The binder covers a patch of the mRNA interferase MazF from Methanococcus maripaludis where a loop and a short strand lie beside a helix. Part of this surface is aliphatic and aromatic, and part is acidic.

Target sequence: MFDRWNIYWIDLEPVIGSEQGKKRPSIIISRTELNEILPVLNIIPITTHKNGRIIYPNETLVPIEDTGLKNESIALCHQIRTVDKSRINNKIGTITNPIIQNSILESLKFQLELDSIE

Starting binder: SILRVKFDSFSEYAAGATTPEERRLARAWARHLLRRLARALGRGYSPENQELYDRAAAILEELEQ

Co-folded model of the target and the binder:
Amino acid sequence: MFDRWNIYWIDLEPVIGSEQGKKRPSIIISRTELNEILPVLNIIPITTHKNGRIIYPNETLVPIEDTGLKNESIALCHQIRTVDKSRINNKIGTITNPIIQNSILESLKFQLELDSIE
Amino acid sequence: SILRVKFDSFSEYAAGATTPEERRLARAWARHLLRRLARALGRGYSPENQELYDRAAAILEELEQ
């Protein structure tokens, strides 16, 4: 049910400071096998892409096509967060394109400096 | 392509990077992008990816001064 790469509306409140808040589309990024066992998930929030916005190396453009998103969007890997399953609302869709999946993982590797280990 | 989009953002950021902090990020970004382009080129030749690689490498060389 909470499979990796699914996109859900997720309630991110409460937050402090520059943390991404509100209800937002968010990508399940933790392993499906662990999601089945643990009471928490790791998620990456998504925001709408605006023309002219720099897309930093810890961010990935997520298209409308084959995702269920209404707008071209950006995955914010620096806002990766642990959430309880109770925060999960309606499913939006799934990222099935492996090129997009890999780009998100590369952005997360940059955020966590895991790109230097490989 | 995804890598073209990533390069365009990198190029714009690097052109405006003036503080030591911005230049350090630009160098880290360049190295990351070069690794991605190298892997893509290893899977098959692409004139576009080769051009992007060469351009990113030139920018990194300049940033390292």

All structures and binding outcomes here are computed, with no experiment behind them. At the start, the binder's first helix runs along the target's loop at I54 to Y56 and reaches its I99. The second helix sets W29 against that loop and continues past target F110 to the acidic E106 and D115.

Trial 1 changes G to D at position 42, and the variant is expected to roughly equal the running best, still the starting design, in binding the target. Neither residue at this second-helix position makes lasting contact with MazF, which probably explains why the new charge matters so little. Binder R35 stops packing against target D115 at no evident cost. The change is not kept.

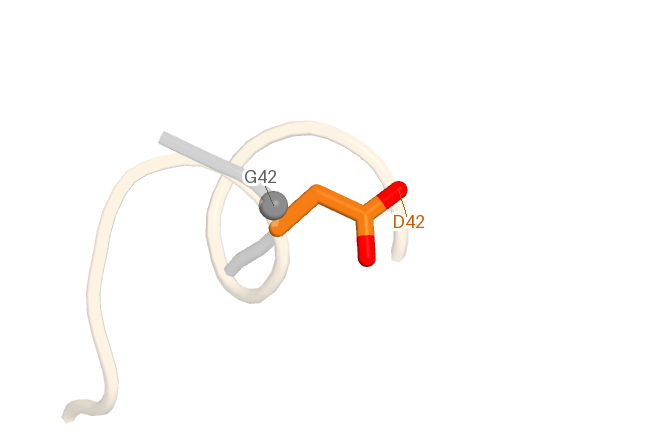
G to D at position 42, with no target residue near enough to draw; close-ups show old side chains in gray, new ones in orange and target residues in blue. Each close-up shows one of several predicted models, with close polar atoms joined by dashes; the text follows the consensus of the predictions, so the two can differ.

Trial 2 combines L to A at position 25, R to H at 35 and R to G at 36, and the predicted effect on binding is a large reduction. No reliable bound arrangement emerges. In the running best, L25 rests on target F110, R35 forms a salt bridge with target D115, and R36 hydrogen-bonds to target S103 while lying against E106. Shortening all of them plausibly strips both hydrophobic and electrostatic support from the second helix.

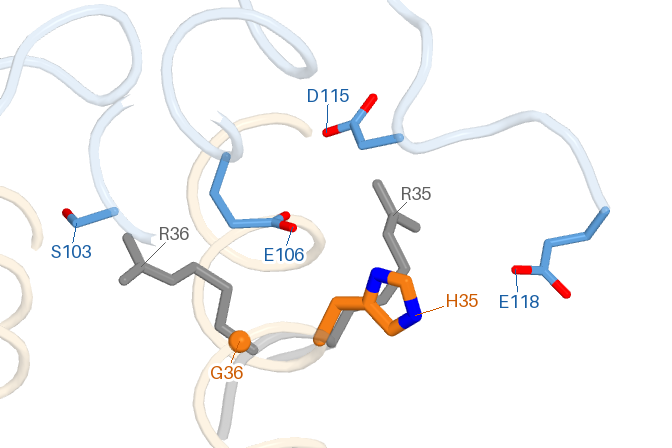
R to H at 35 and R to G at 36, near target S103, E106 and D115.

After trial 3's I to L at position 2, S to E at 9 and Y to R at 13, the binder is predicted to hold on far more loosely than the running best, and its placement is uncertain. These first-helix positions face nonpolar target residues: I2 meets I99, S9 touches I55 and hydrogen-bonds to its backbone, and Y13 lies on I54 and Y56. Charged side chains seem poor partners for that loop, though no single change can be blamed.

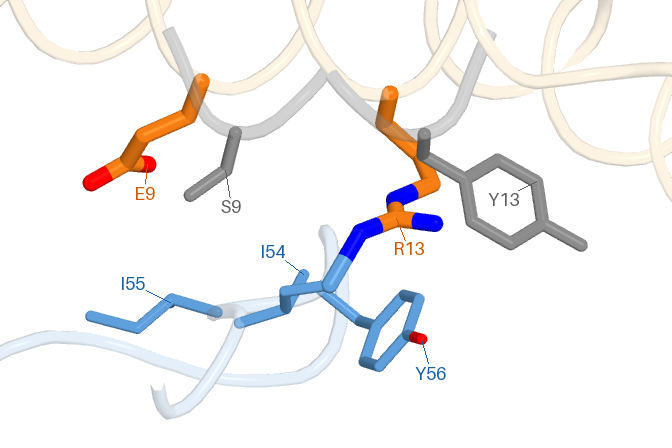
Y to R at 13 and S to E at 9, beside target I54, I55 and Y56.

Given S to L at position 9, Y to I at 13 and H to Y at 32, trial 4 is expected to fall far short of the running best. Again there is no trustworthy complex to inspect. Leucine lacks the hydroxyl that S9 can offer the target backbone, and isoleucine removes the ring lying on target Y56. The original H32 nestles among target E106, F110 and D115, hydrogen-bonding to the last.

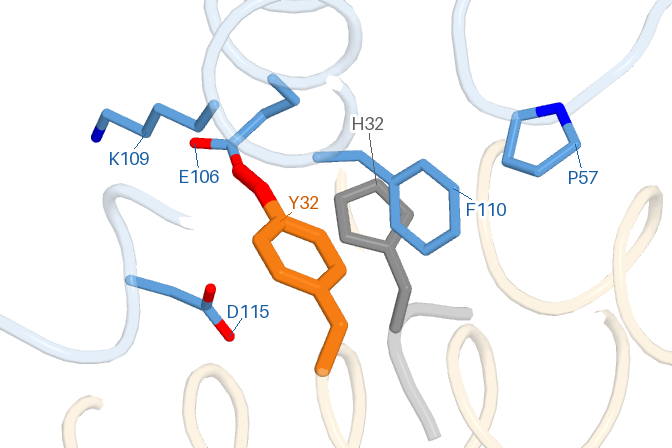
H to Y at 32, among target P57, E106, K109, F110 and D115.

Trial 5 takes H to Y at position 32 alone, which sharply reduces predicted binding. This change is enough to leave the binder without a dependable placement. Histidine's compact ring can touch target F110 while bonding to D115, and I infer that the longer tyrosine cannot do both in that space.

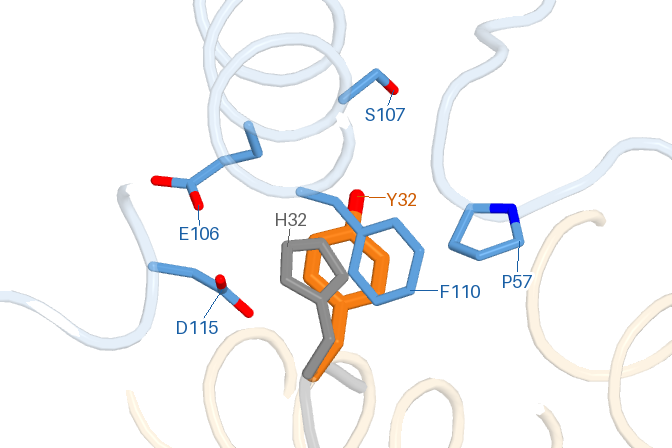
H to Y at 32, with target P57, E106, S107, F110 and D115.

After R to K at position 36 in trial 6, the modelled grip is looser than the running best's, and the binding arrangement is unresolved. The positive charge survives, so charge alone seems insufficient. Arginine's longer side chain and flat guanidinium group may be what let it bond to target S103 while lying along E106.

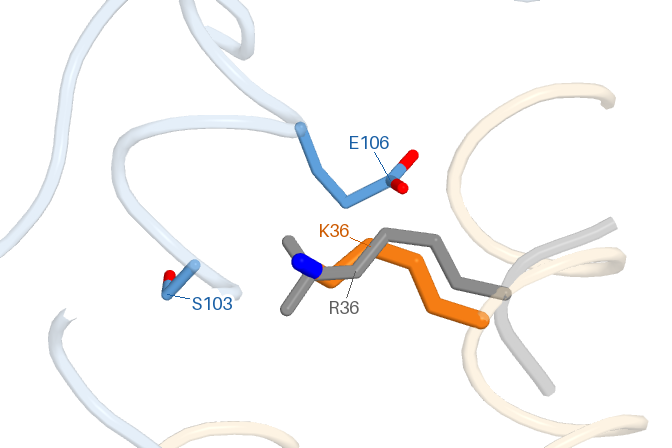
R to K at 36, next to target S103 and E106.

Given R to Y at position 35, R to V at 36 and R to H at 39, trial 7 is expected to fall short of the running best. Y35 still touches target D115 and V36 still touches target E106, but the salt bridge to D115 and the hydrogen bond to S103 vanish. H39 also loses the salt bridge that R39 makes with target E106. Binder H32 gains a bond to the E106 backbone, apparently too little to replace what the arginines provide.

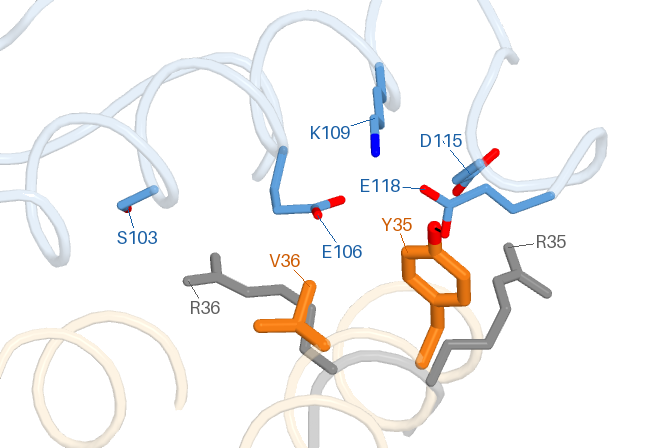
R to Y at 35 and R to V at 36, facing target S103, E106, K109, D115 and E118.

Trial 8 combines V to I at position 5, A to G at 15 and L to F at 25, and predicted binding improves. Where L25 rests on target F110, F25 also reaches Y56 and P57, linking the target's helix and loop. I5 grazes target L61 as well as I55, position 15 stays out of contact, and binder R35 packs less against target D115. The phenyl ring is the likeliest contributor, though it is not tested alone. All three changes carry forward into the new running best.

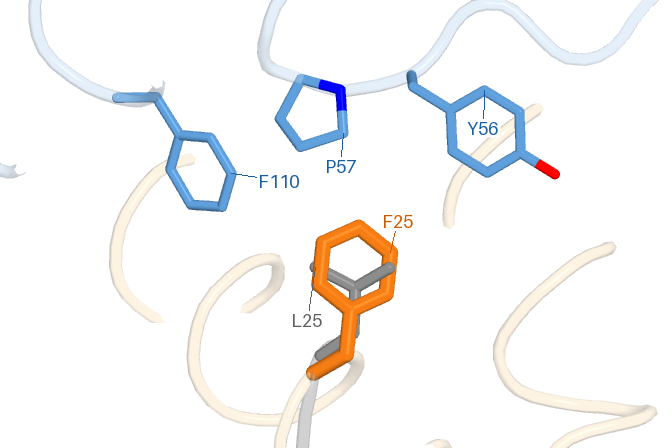
L to F at 25, against target Y56, P57 and F110.

After I to A at position 5 in trial 9, the binder is predicted to hold on more loosely than the running best. Alanine gives up the light contact with target I55 and L61, although binder R35 settles back against target D115. Even a glancing hydrophobic contact seems worth having here.

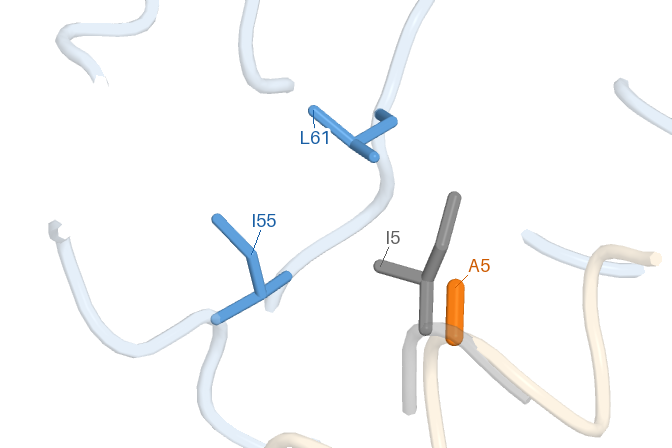
I to A at 5, near target I55 and L61.

Given K to N at position 6, S to M at 9 and A to L at 28, trial 10 is expected to bind much less well than the running best. K6 hydrogen-bonds to target S107 and the backbone of Y56 and E59, whereas N6 makes no lasting contact. M9 touches target I54 and I55 but loses the backbone bond, and binder E12 leaves I54. L28 meets target F110 just as alanine does, and binder R35 regains its packing on target D115. The lost polar contacts are suspects, but their shares cannot be separated.

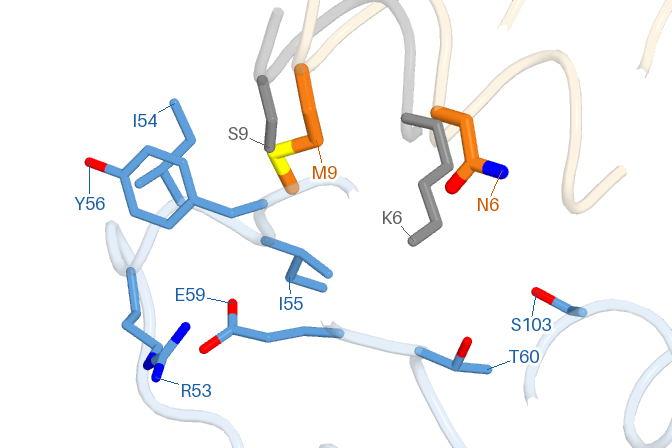
K to N at 6 and S to M at 9, along target R53 to Y56, E59, T60 and S103.

Trial 11 changes T to R at position 18, which does essentially nothing to predicted binding. This binder loop position stays clear of the target with either residue. Binder R35 again packs against target D115, so that contact seems to come and go with little consequence. The change is not kept.

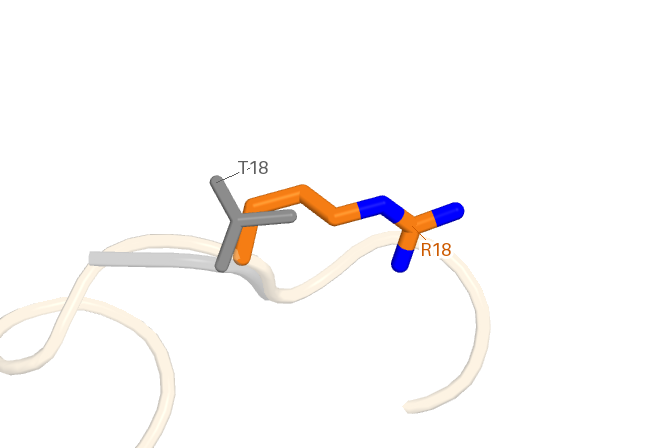
T to R at 18, with no target residue close enough to draw.

After K to H at position 6 in trial 12, the binder is predicted to hold on more tightly than the running best. Lysine's hydrogen bonds give way to light contacts with target I55, E59, T60, L61 and S103, while binder H32 gains a bond to the backbone of target E106. The contacts do not clearly explain the gain, though a compact ring may fit this spot better than a flexible, charged chain. This variant becomes the running best.

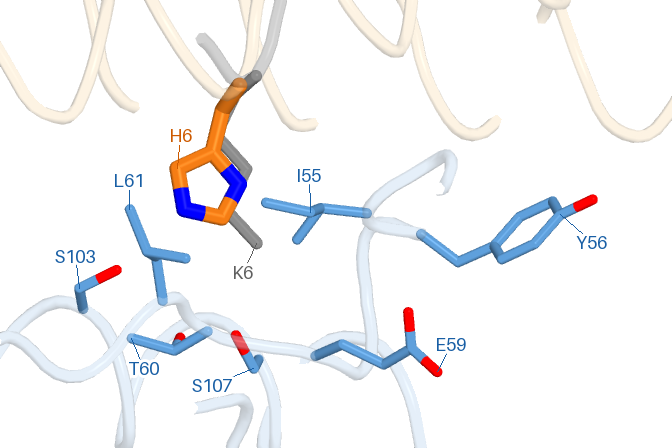
K to H at 6, surrounded by target I55, Y56, E59, T60, L61, S103 and S107.

Given I to M at position 5, F to Y at 25 and A to L at 28, trial 13 is expected to fall well below the running best in binding. Each new residue keeps its target partners: L61 for position 5, Y56, P57 and F110 for 25, and F110 for 28. Binder I2 adds target I100, and binder H32 loses its bond to the E106 backbone. That hardly accounts for so large a drop, although crowding around F110 is possible.

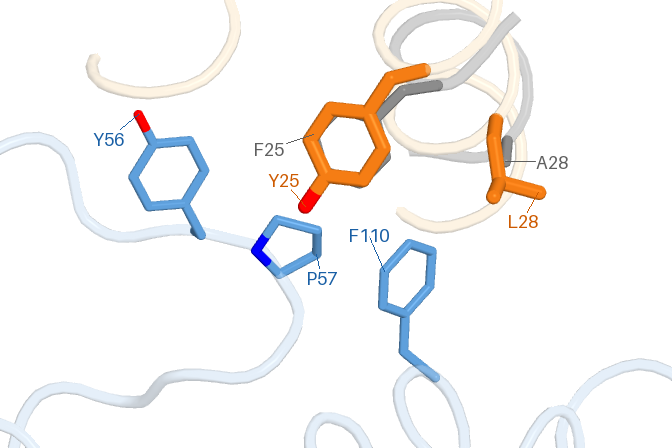
F to Y at 25 and A to L at 28, by target Y56, P57 and F110.

Trial 14 brings I to K at position 5, A to G at 28 and R to K at 35, and predicted binding is reduced. K5 stays on target L61 and adds a salt bridge to E72, but G28 only skims target F110. K35 loses arginine's salt bridge and backbone bond to target D115, and binder H32 loses its bond to D115 too. Binder R39 picks up a salt bridge there, yet the new ion pairs apparently fail to compensate.

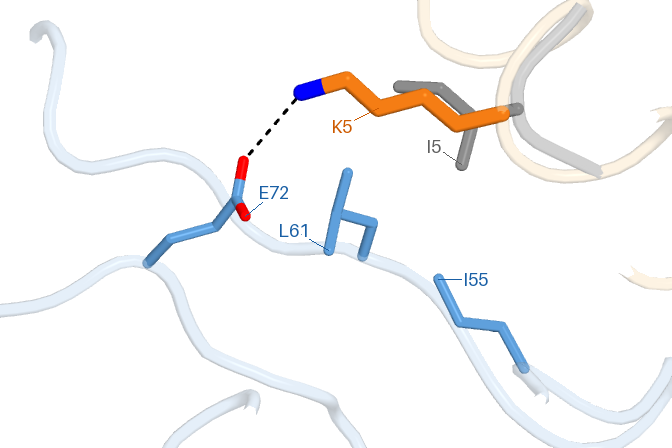
I to K at 5, with target I55, L61 and E72.

After trial 15's I to R at position 5, S to N at 9 and A to Q at 28, the modelled hold is far looser than the running best's. R5 stays on target L61 and pairs with E72, N9 preserves serine's contacts, including the bond to the target I55 backbone, and Q28 still meets target F110. The losses appear elsewhere: binder E12, F25 and H32 give up contacts with target I54, Y56 and the E106 backbone, respectively. The larger side chains may be nudging the helices out of position.

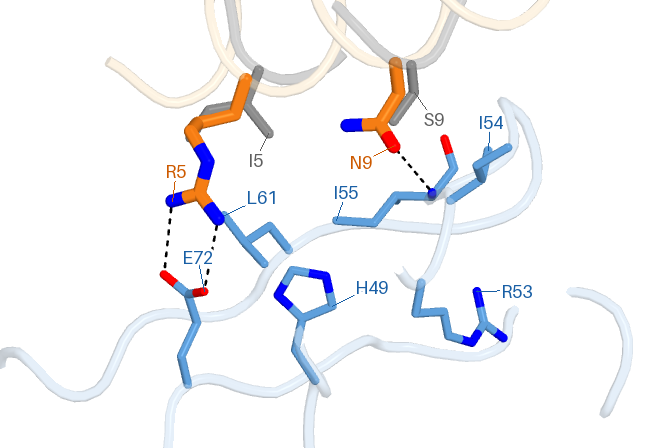
S to N at 9 and I to R at 5, near target R53, I54, I55, L61 and E72.

Given I to V at position 5, R to E at 43 and A to P at 58, trial 16 is expected to surpass the running best. Position 5 returns to its starting valine, brushing target I55 and L61 where isoleucine has been resting firmly on L61. Position 43 in the second helix and 58 in the third make no lasting target contact before or after, so the contacts leave the gain unexplained. All three changes enter the new running best.

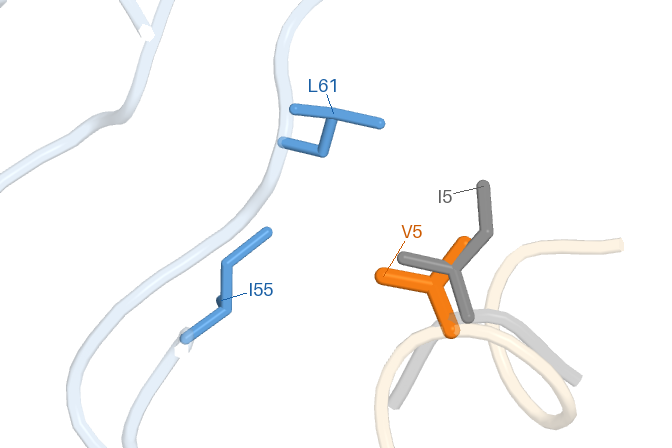
I to V at 5, beside target I55 and L61.

Trial 17 changes S to M at position 9, which reduces predicted binding. Methionine still touches target I54 and I55, but the bond to the I55 backbone disappears and binder E12 comes off I54. Since asparagine keeps that bond and also accompanies the loss of E12's contact, serine's small size may matter along with its hydroxyl.

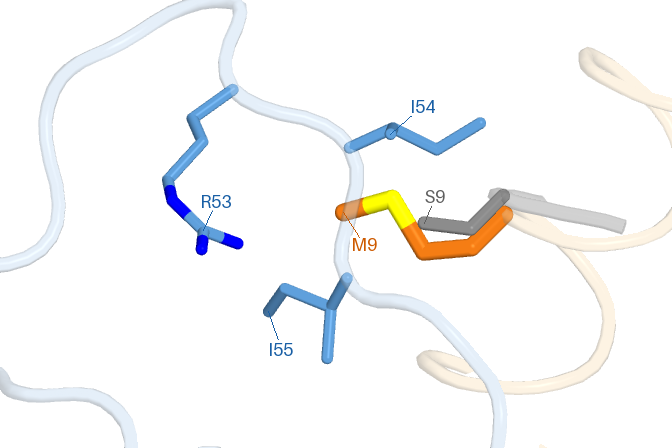
S to M at 9, against target R53, I54 and I55.

After V to F at position 5 in trial 18, the binder is predicted to hold on more loosely than the running best. The ring presses on target L61, replacing valine's light touch on both I55 and L61. As alanine also fares worse, this site seems to suit a medium-sized aliphatic residue.

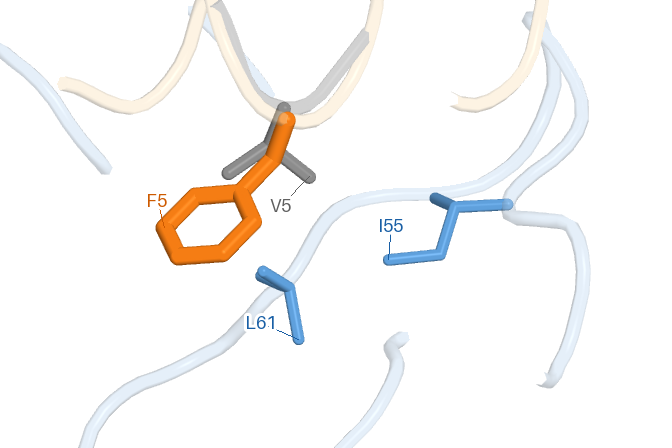
V to F at 5, near target I55 and L61.

Given S to T at position 9, E to P at 12 and R to A at 35, trial 19 is expected to fall far short of the running best. T9 keeps the bond to the target I55 backbone, but neither it nor P12 retains contact with I54, and A35 abandons target D115. Binder H6 loses the bond it now makes to the backbone of target E59, while binder R39 moves away from the like-charged target K109. Proline may also distort the first helix, so several causes are plausible.

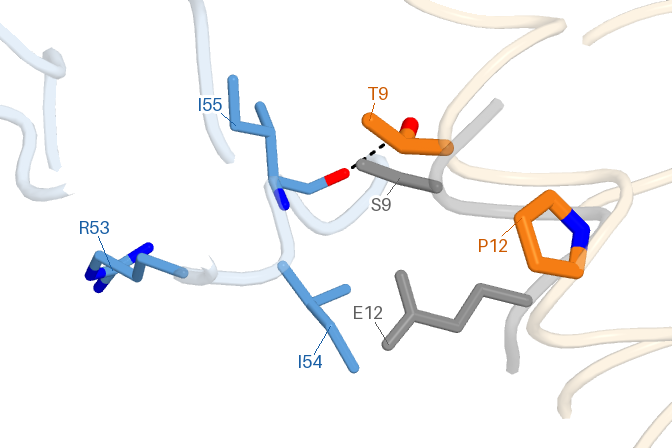
S to T at 9 and E to P at 12, along target R53, I54 and I55.

The best design overall comes from trial 16: SILRVHFDSFSEYAGGATTPEERRFARAWARHLLRRLARALGEGYSPENQELYDRAAPILEELEQ

It differs from the start by K to H at position 6, A to G at 15, L to F at 25, R to E at 43 and A to P at 58. Its predicted binding is far better than the starting design's, and its interface is modelled with confidence.

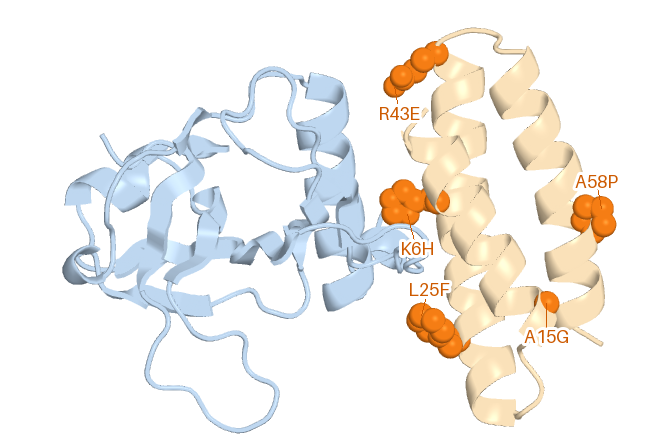
The final complex, with the target in pale blue, the binder in pale orange and side chains that differ from the start as orange spheres.

The predictions favor a binder that covers the target's I54 to P57 loop and F110 with aromatic side chains, here Y13, F25 and W29, with I2 on target I99 and I100. Alongside these, they favor valine or isoleucine at binder position 5, histidine at 6 by the target E59 backbone, and a small serine at 9 bonding to the target I55 backbone. Alanine at 28 and glutamate at 12 look worth keeping, though neither is changed alone.

Toward target S103, E106 and D115, the predictions favor histidine at binder position 32 and arginines at 35, 36 and 39, with the most direct evidence for 32 and 36. They argue against tyrosine at 32, lysine at 36, methionine at 9, and alanine or phenylalanine at 5. Adding charge at the non-contacting positions 18 and 42 brings no predicted benefit.